# Designing a nanobody against a cupin domain

The target was a cupin type-2 domain-containing protein, from a family built around a small β-barrel. The site combined hydrophobic and charged strand residues with loops rich in aromatic side chains and histidines.

Target sequence: MTDETPDIEAVNVAEGFDSFDETWSPRLAAELNGQELKFAKLEDEFVWHRHDDADELFFVVDGELRIELRDRDDVHLDAGEFVVVPRGVEHRPVALPTADVLLFEPAETRNTGNVESERTADVERL

Starting nanobody: QVQLVESGGGMVQPGGSLRLSCAASGFNLNTNLLSWVRRAPGKGPEWVSTIIVFHGEIDYADSVKGRFTISRDNAKNTLYLQMNSLKPEDTALYYCAKDDPDRADEYDYWGQGTQVTVSS

Backbone model:
Amino acid sequence: MTDETPDIEAVNVAEGFDSFDETWSPRLAAELNGQELKFAKLEDEFVWHRHDDADELFFVVDGELRIELRDRDDVHLDAGEFVVVPRGVEHRPVALPTADVLLFEPAETRNTGNVESERTADVERL
Amino acid sequence: QVQLVESGGGMVQPGGSLRLSCAASGFNLNTNLLSWVRRAPGKGPEWVSTIIVFHGEIDYADSVKGRFTISRDNAKNTLYLQMNSLKPEDTALYYCAKDDPDRADEYDYWGQGTQVTVSS
């Protein structure tokens, strides 16, 4: 039995980033295994924060990113490099001055229960 | 200029529901954390919930987990707090707050607050 499943198609990363201009406004590129792969354009600094329940991956596609950390050496990323910031680790991403990044992290609005009541907070799709 | 304006408070019986709104302006929502904080009569501020807008990450105080839901509408620059199964202990003045960018559990801007009263 074959139904009308969507085609399996490649996503071109460069073309994806060319499709939007907004900084700090991620676009959902893919979902897999309860995780989200997002494209984000970063500019200048974010605020210090942490994620108590999830690890977070930053992969730099273009530009330059520094992950500032409390009480340990900062992590510097050029294009082609990534880092995983573990849960509970306070950090501040700083683009120098811009970075196109892939983010990989859980779909947090689905992890608070077995109900999908947080749909109004869904990230914009690529 | 940063502004945060709360609304939606009122009087409700135990077990009832209310939805609070916070209209935000004057700062970049996507690079900041936003919180709901409440102040019960005779008590200091108590953290309720935080959203990290860029990540879509949400966290709740244990006392409200499972009953309250924070959300936002990007097009309207508005933060919401849906409060279900309300208890008399939830009676408080509820504030929307912008978290301090450098100091955990501190806030640099607050709204005027909206009163929630849960009583029979």

Each chain is numbered sequentially, with no antibody numbering scheme. Every verdict on binding came from a prediction, as did every structure, and nothing was measured. Each mutant was made from the running best and compared with it.

## 1. Ile52Tyr and Phe54Tyr

Both swaps lay in the binder's CDR2. Ile52 had rested on target Phe46, and Phe54 against target Trp24, Pro26, Ala40, Leu42, Phe46 and Leu103. With both in place, the target was predicted to be engaged far worse than by the starting design. No reliable pose emerged. Crowding or a buried hydroxyl could have been responsible.

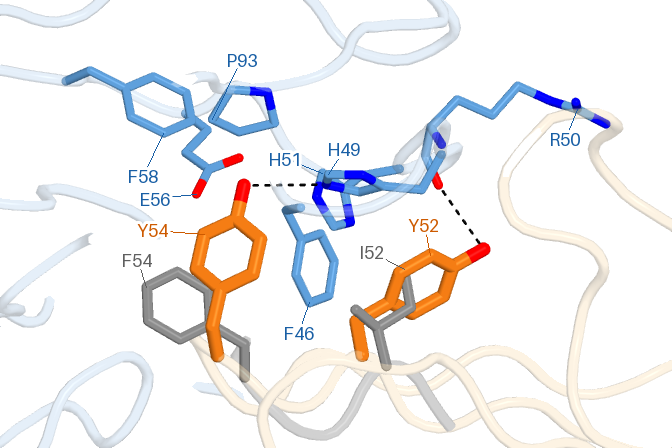
Ile52Tyr and Phe54Tyr, with old side chains in gray, new ones in orange, and target residues including Phe46, His49 and His51 in blue. In every panel, a dashed line is a polar contact in that particular model; the text goes by what most predictions agree on, which may be fewer bonds.

## 2. Phe54Ile and His55Asn

Binder Phe54 had occupied the hydrophobic pocket, while His55 hydrogen-bonded to target His49, His51, Glu56 and Glu105. Carrying these swaps, the binder formed a far weaker predicted interaction than the running best. It could not be placed with confidence, perhaps because two smaller side chains left the site underfilled.

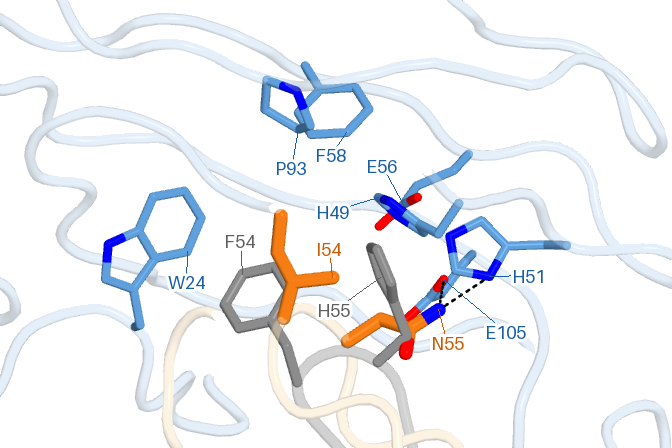
Phe54Ile and His55Asn, with target Trp24, His49, His51, Glu56 and Glu105.

## 3. Asn32Tyr

Asn32, in the binder's CDR1, had only grazed target Phe46 and Val47. Compared with the running best, the swap produced looser predicted binding. The tyrosine lay against target Val47, and binder Asp102 gained a salt bridge to target Arg92, so the contacts did not explain the decline.

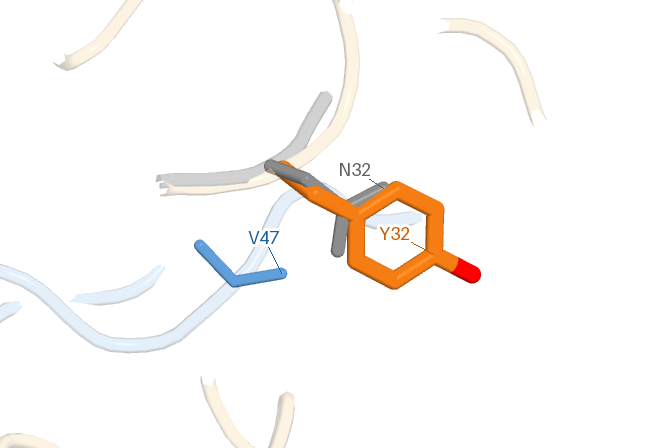
Asn32Tyr, with target Val47.

## 4. Phe54Leu and Gly56Lys

In CDR2, Phe54 had filled the pocket around target Trp24 and Leu42, and Gly56 had brushed target Glu108. Our model suggested that the pair greatly hindered recognition. No dependable pose was found. Leucine may have been a poor substitute for a flat ring, or the loop may have needed glycine's flexibility.

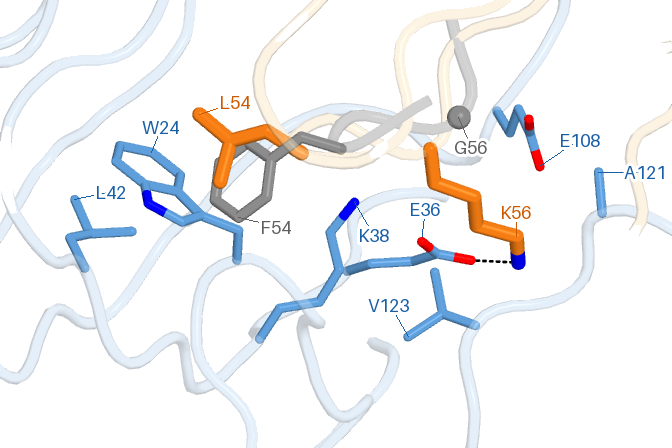
Phe54Leu and Gly56Lys, with target Trp24, Lys38, Leu42 and Glu108.

## 5. Pro101Leu

Pro101, in CDR3, had leaned on target Val47 and shared a backbone-to-backbone hydrogen bond with target Trp48. With leucine in place, predicted engagement was worse than for the running best. The Val47 contact survived and binder Ala104 reached target Glu90, but the Trp48 bond disappeared. Proline's rigidity had probably held the backbone in position for it.

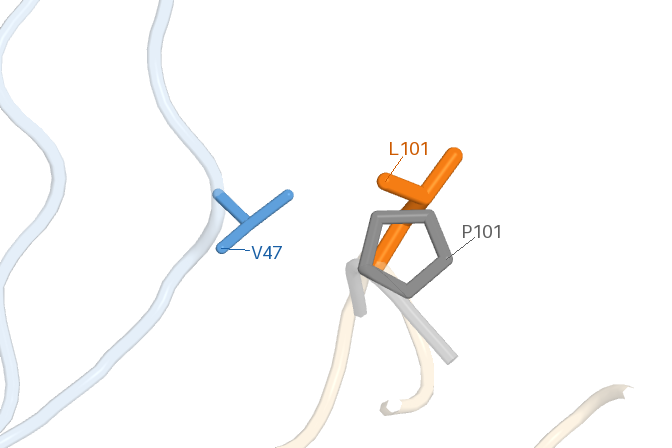
Pro101Leu, with target Val47.

## 6. His55Tyr

Binder His55 had hydrogen-bonded to target His49, His51, Glu56 and Glu105, and through its backbone to target Lys38. Carrying tyrosine, the binder formed a stronger predicted interaction and became the running best. The pose shifted, and Tyr55 packed against target Phe46, His49, His51, Glu56 and Glu105, with a hydrogen bond to Glu56. The larger ring probably filled this polar recess better while still offering a hydrogen-bonding group.

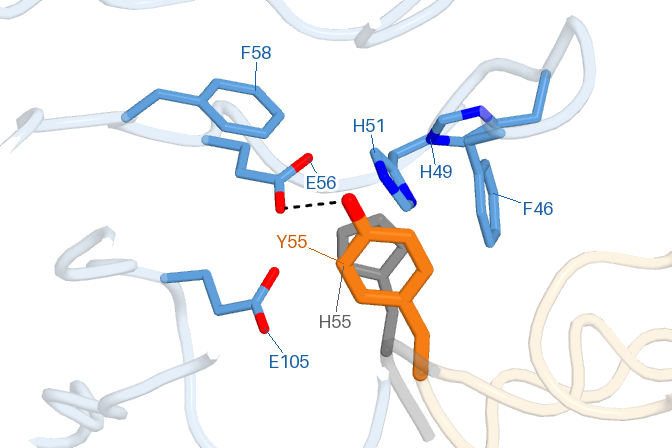
His55Tyr, with target Phe46, His49, His51, Glu56 and Glu105.

## 7. Ile52Arg and Glu57Met

In CDR2, Ile52 had touched target Phe46 and His49, and Glu57 had lain against target His51 and hydrogen-bonded to it. Relative to the running best, these swaps produced far looser predicted binding. The model settled on no trustworthy pose. A long, charged side chain beside Phe46 and the removal of His51's hydrogen-bond partner were both plausible causes.

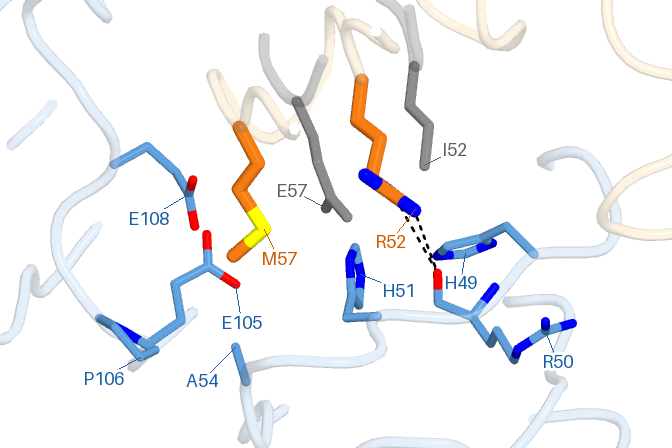
Ile52Arg and Glu57Met, with target His49, Arg50 and His51.

## 8. Asn32Asp and Phe54Glu

Binder Asn32 had made marginal contact with target Val47, while Phe54 sat among target Trp24, Pro26, Ala40, Phe46 and Leu103. Our model suggested that the swaps severely hindered recognition. The pose was uncertain. Burying a carboxylate among hydrophobic residues is costly, making Phe54Glu the likelier cause, though it was not tested alone.

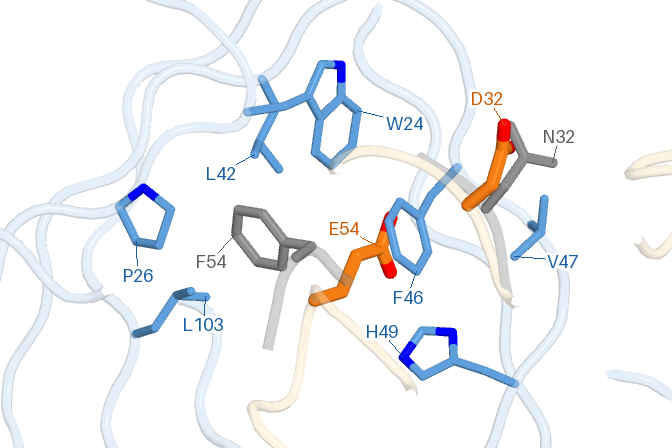
Asn32Asp and Phe54Glu laid onto the earlier design's pose, with target Trp24, Phe46, Val47 and Leu103.

## 9. Thr31Ile and Ala104Pro

Thr31, in CDR1, had rested on target Trp24 and Phe46, and Ala104, in CDR3, had just reached target Glu90. With both swaps in place, the target was predicted to be engaged better, and both were carried forward. Ile31 kept the same aromatic partners, while Pro104 packed against target Trp48 and Glu90. A better hydrophobic match in CDR1, a stiffer and better-packed CDR3, or both may have helped.

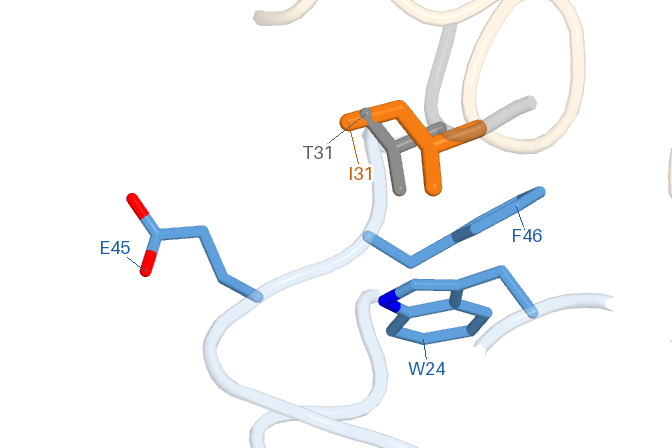
Thr31Ile, with target Trp24, Glu45 and Phe46.

## 10. Ile31Tyr and Tyr55Asn

Binder Ile31 had touched target Trp24 and Phe46, and Tyr55 had filled the histidine- and glutamate-lined recess. Carrying these swaps, the binder formed a far weaker predicted interaction than the running best. In a shifted pose, Tyr31 kept only Trp24, and Asn55 made just a backbone hydrogen bond to target Lys38. Binder Phe54 lost target Ala40 and Leu103, while binder Glu57 approached target Glu56 and Glu105. Lost packing and charge repulsion probably both contributed.

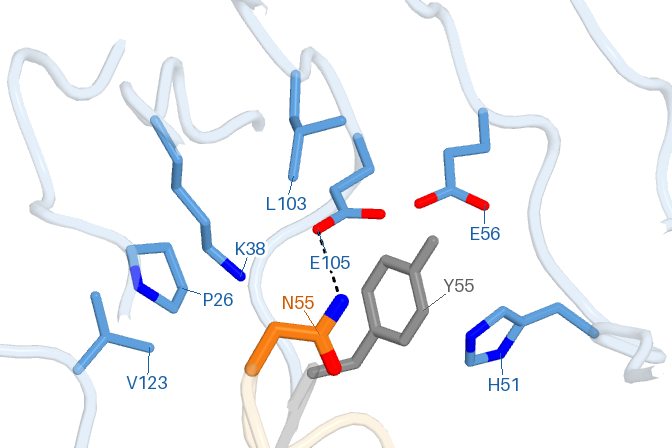
Tyr55Asn, with target Lys38, His51, Glu56 and Glu105.

## 11. Tyr55Ser and Ile58Leu

In CDR2, Tyr55 had spanned target Phe46 and the polar recess, and Ile58 had skimmed target Thr109. Compared with the running best, the pair produced looser predicted binding. Ser55 made only a backbone hydrogen bond to target Lys38. Binder Leu58 met target Arg110 and binder Leu33 met target His49, but these gains apparently could not replace the ring.

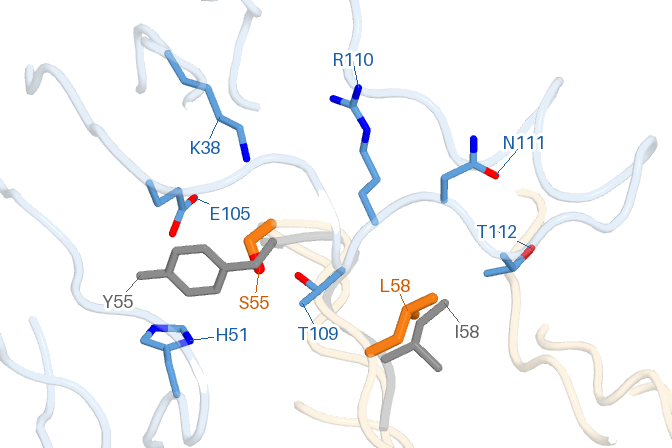
Tyr55Ser and Ile58Leu, with target Lys38, His51, Thr109 and Arg110.

## 12. Asn30Arg and Leu33Ile

In CDR1, Asn30 had lain on target Trp24 and hydrogen-bonded to its backbone, while Leu33 lightly touched target Val47 and His49. Our model suggested that the swaps enhanced recognition, and this mutant became the running best. Arg30 stayed on Trp24 and hydrogen-bonded to target Ser25, and Ile33 settled against Val47. Arginine's long side chain may have suited the indole, or isoleucine's branching may have improved the fit.

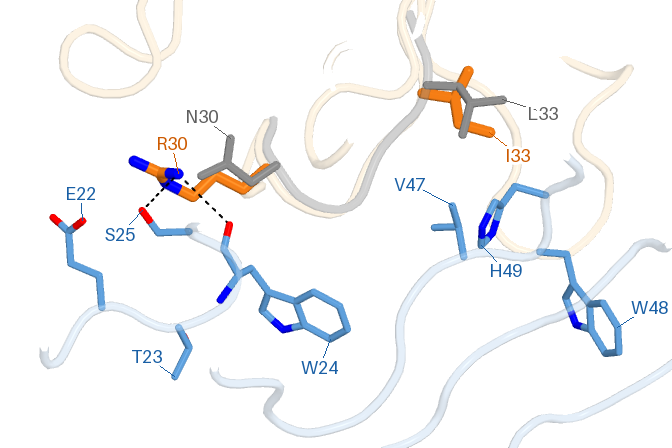
Asn30Arg and Leu33Ile, with target Trp24, Ser25, Val47 and His49.

## 13. Asp99His and Asp102Glu

In CDR3, Asp99 had lacked a lasting target contact, and Asp102 had made a backbone hydrogen bond to target Arg70. With these swaps in place, predicted engagement improved on the running best, and both were kept. Glu102 retained that bond, adding a salt bridge to Arg70 and a hydrogen bond to target Trp48. Its extra methylene probably supplied the reach. His99 found no steady partner, although an indirect contribution remained possible.

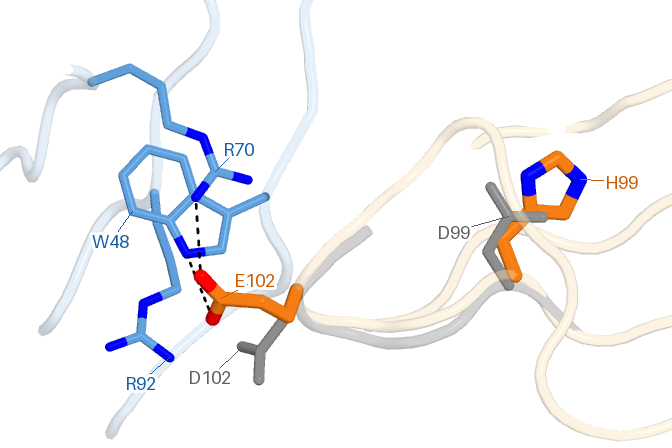
Asp99His and Asp102Glu, with target Trp48, Arg70 and Arg92.

## 14. Arg30Lys

Binder Arg30 had rested on target Trp24, hydrogen-bonding to its backbone and to target Ser25. Carrying lysine, the binder formed a predicted interaction that roughly matched the running best, so arginine stayed. Lys30 still lay on Trp24 but bonded to the backbone of target Thr23. Either long, basic side chain seemed to serve, whatever its exact hydrogen-bond partner.

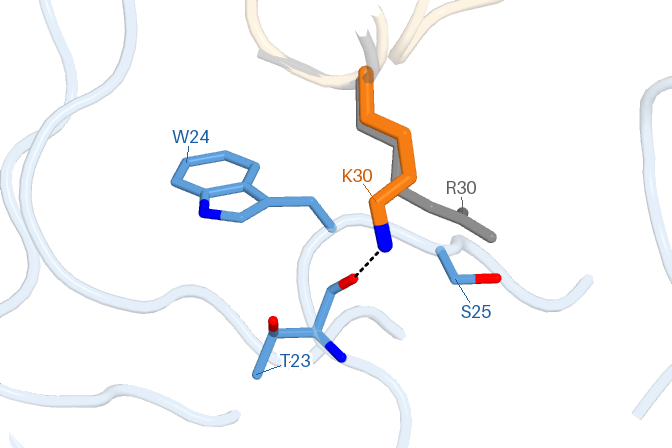
Arg30Lys, with target Thr23, Trp24 and Ser25.

## 15. Arg30Tyr and Glu57Gln

Binder Arg30 had hydrogen-bonded to target Trp24 and Ser25, and binder Glu57 to target His51. Against the running best, these swaps produced looser predicted binding. Tyr30 touched Trp24 without hydrogen bonds, whereas Gln57 preserved the His51 contacts. The lost bonds at position 30 offered one explanation, but removing the charge at position 57 could also have mattered.

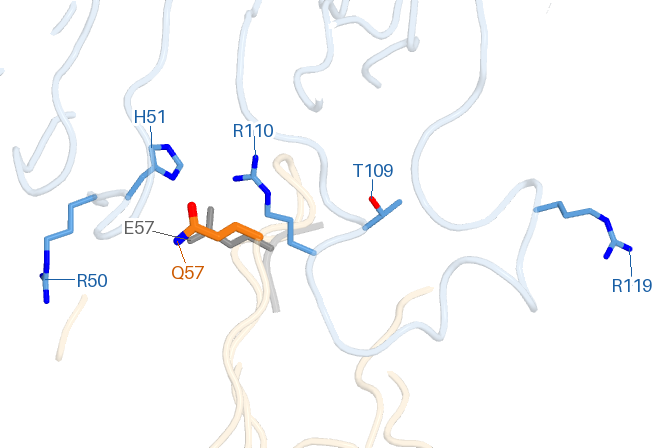
Glu57Gln, with target Arg50, His51 and Arg110.

## 16. Ile52Pro and Tyr55Pro

Both CDR2 residues had touched target Phe46, and Tyr55 had also hydrogen-bonded to target His49 and Glu56. Our model suggested that the swaps strongly hindered recognition. No credible pose remained. Besides removing the ring, two prolines may have distorted the loop that presented binder Phe54.

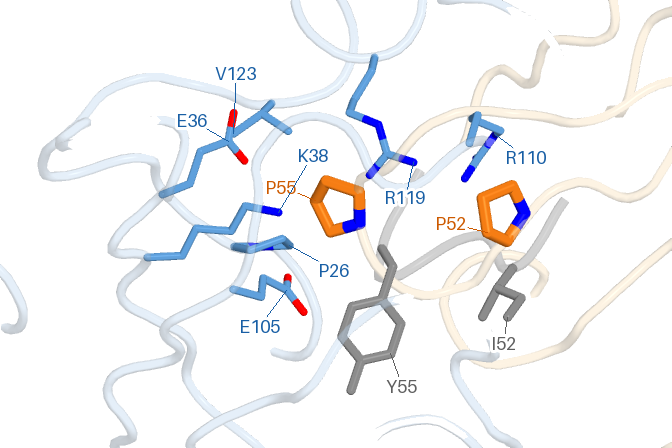
Ile52Pro and Tyr55Pro laid onto the earlier design's pose, with target Pro26, Lys38 and Glu105.

## 17. Asn28Asp and Ile58Thr

Asn28, in CDR1, had made no persistent target contact, and Ile58, in CDR2, had grazed target Arg110. With both swaps in place, the target was predicted to be engaged about as well as by the running best, which was retained. Asp28 remained unengaged and Thr58 only brushed target Arg110 and Asn111, suggesting that both positions were peripheral.

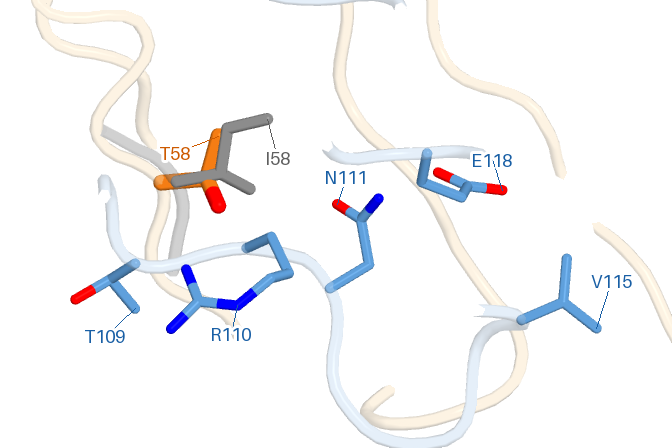
Ile58Thr, with target Thr109, Arg110 and Asn111.

## 18. Ile31Met and Ile33Asn

In CDR1, Ile31 had packed against target Trp24 and Phe46, and Ile33 against target Val47. Carrying these swaps, the binder formed a far weaker predicted interaction than the running best. Met31 kept only Trp24, Asn33 made glancing contacts, and binder Tyr55 also lost Phe46. Poorer hydrophobic packing apparently outweighed a new salt bridge from binder Glu102 to target Arg92.

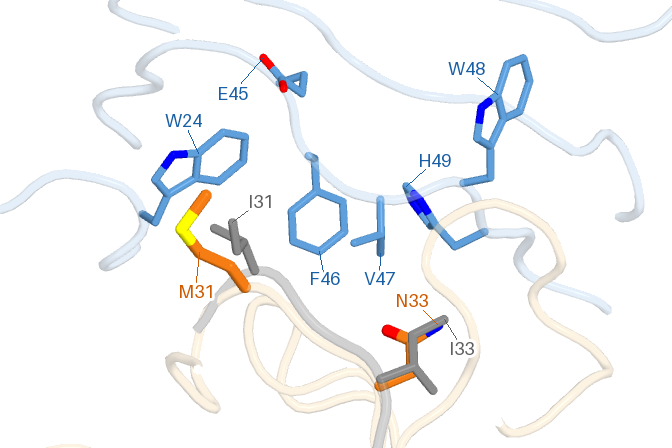
Ile31Met and Ile33Asn, with target Trp24, Phe46, Val47 and His49.

## The overall best design

Mutant 13 was the overall best, with far better predicted binding than the start and a confidently modelled interface. It carried Asn30Arg, Thr31Ile, Leu33Ile, His55Tyr, Asp99His, Asp102Glu and Ala104Pro.

Final sequence: QVQLVESGGGMVQPGGSLRLSCAASGFNLRINILSWVRRAPGKGPEWVSTIIVFYGEIDYADSVKGRFTISRDNAKNTLYLQMNSLKPEDTALYYCAKHDPERPDEYDYWGQGTQVTVSS

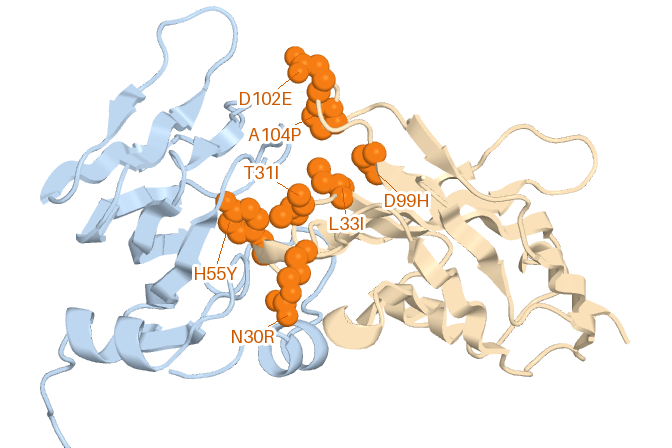
The final complex, with the target in pale blue, the binder in pale orange and side chains that differ from the start as orange spheres.

## What this target wants from a binder

The predictions favored an aromatic pair in CDR2: Phe54 in the target's hydrophobic pocket, and Tyr55 among target His49, His51, Glu56 and Glu105. His55Tyr was the only improvement isolated by a single swap. Alongside them, hydrophobic Ile52 covered target Phe46 and Glu57 hydrogen-bonded to target His51.

In CDR1, they favored branched hydrophobic residues at 31 and 33 against target Trp24, Phe46 and Val47, with arginine or lysine at 30. In CDR3, they favored prolines at 101 and 104 near target Trp48, and a glutamate at 102 reaching target Arg70. Salt bridges from binder Asp105 to target Arg50 and from framework Arg72 to target Asp122 also appeared, but were never probed.

The predictions argued against replacing binder Phe54 or Ile52, shrinking Tyr55, or giving up packing on target Phe46, although that evidence came from paired swaps. Leucine at binder position 101 and tyrosine at 32 were each disfavored alone, even though both brought new contacts.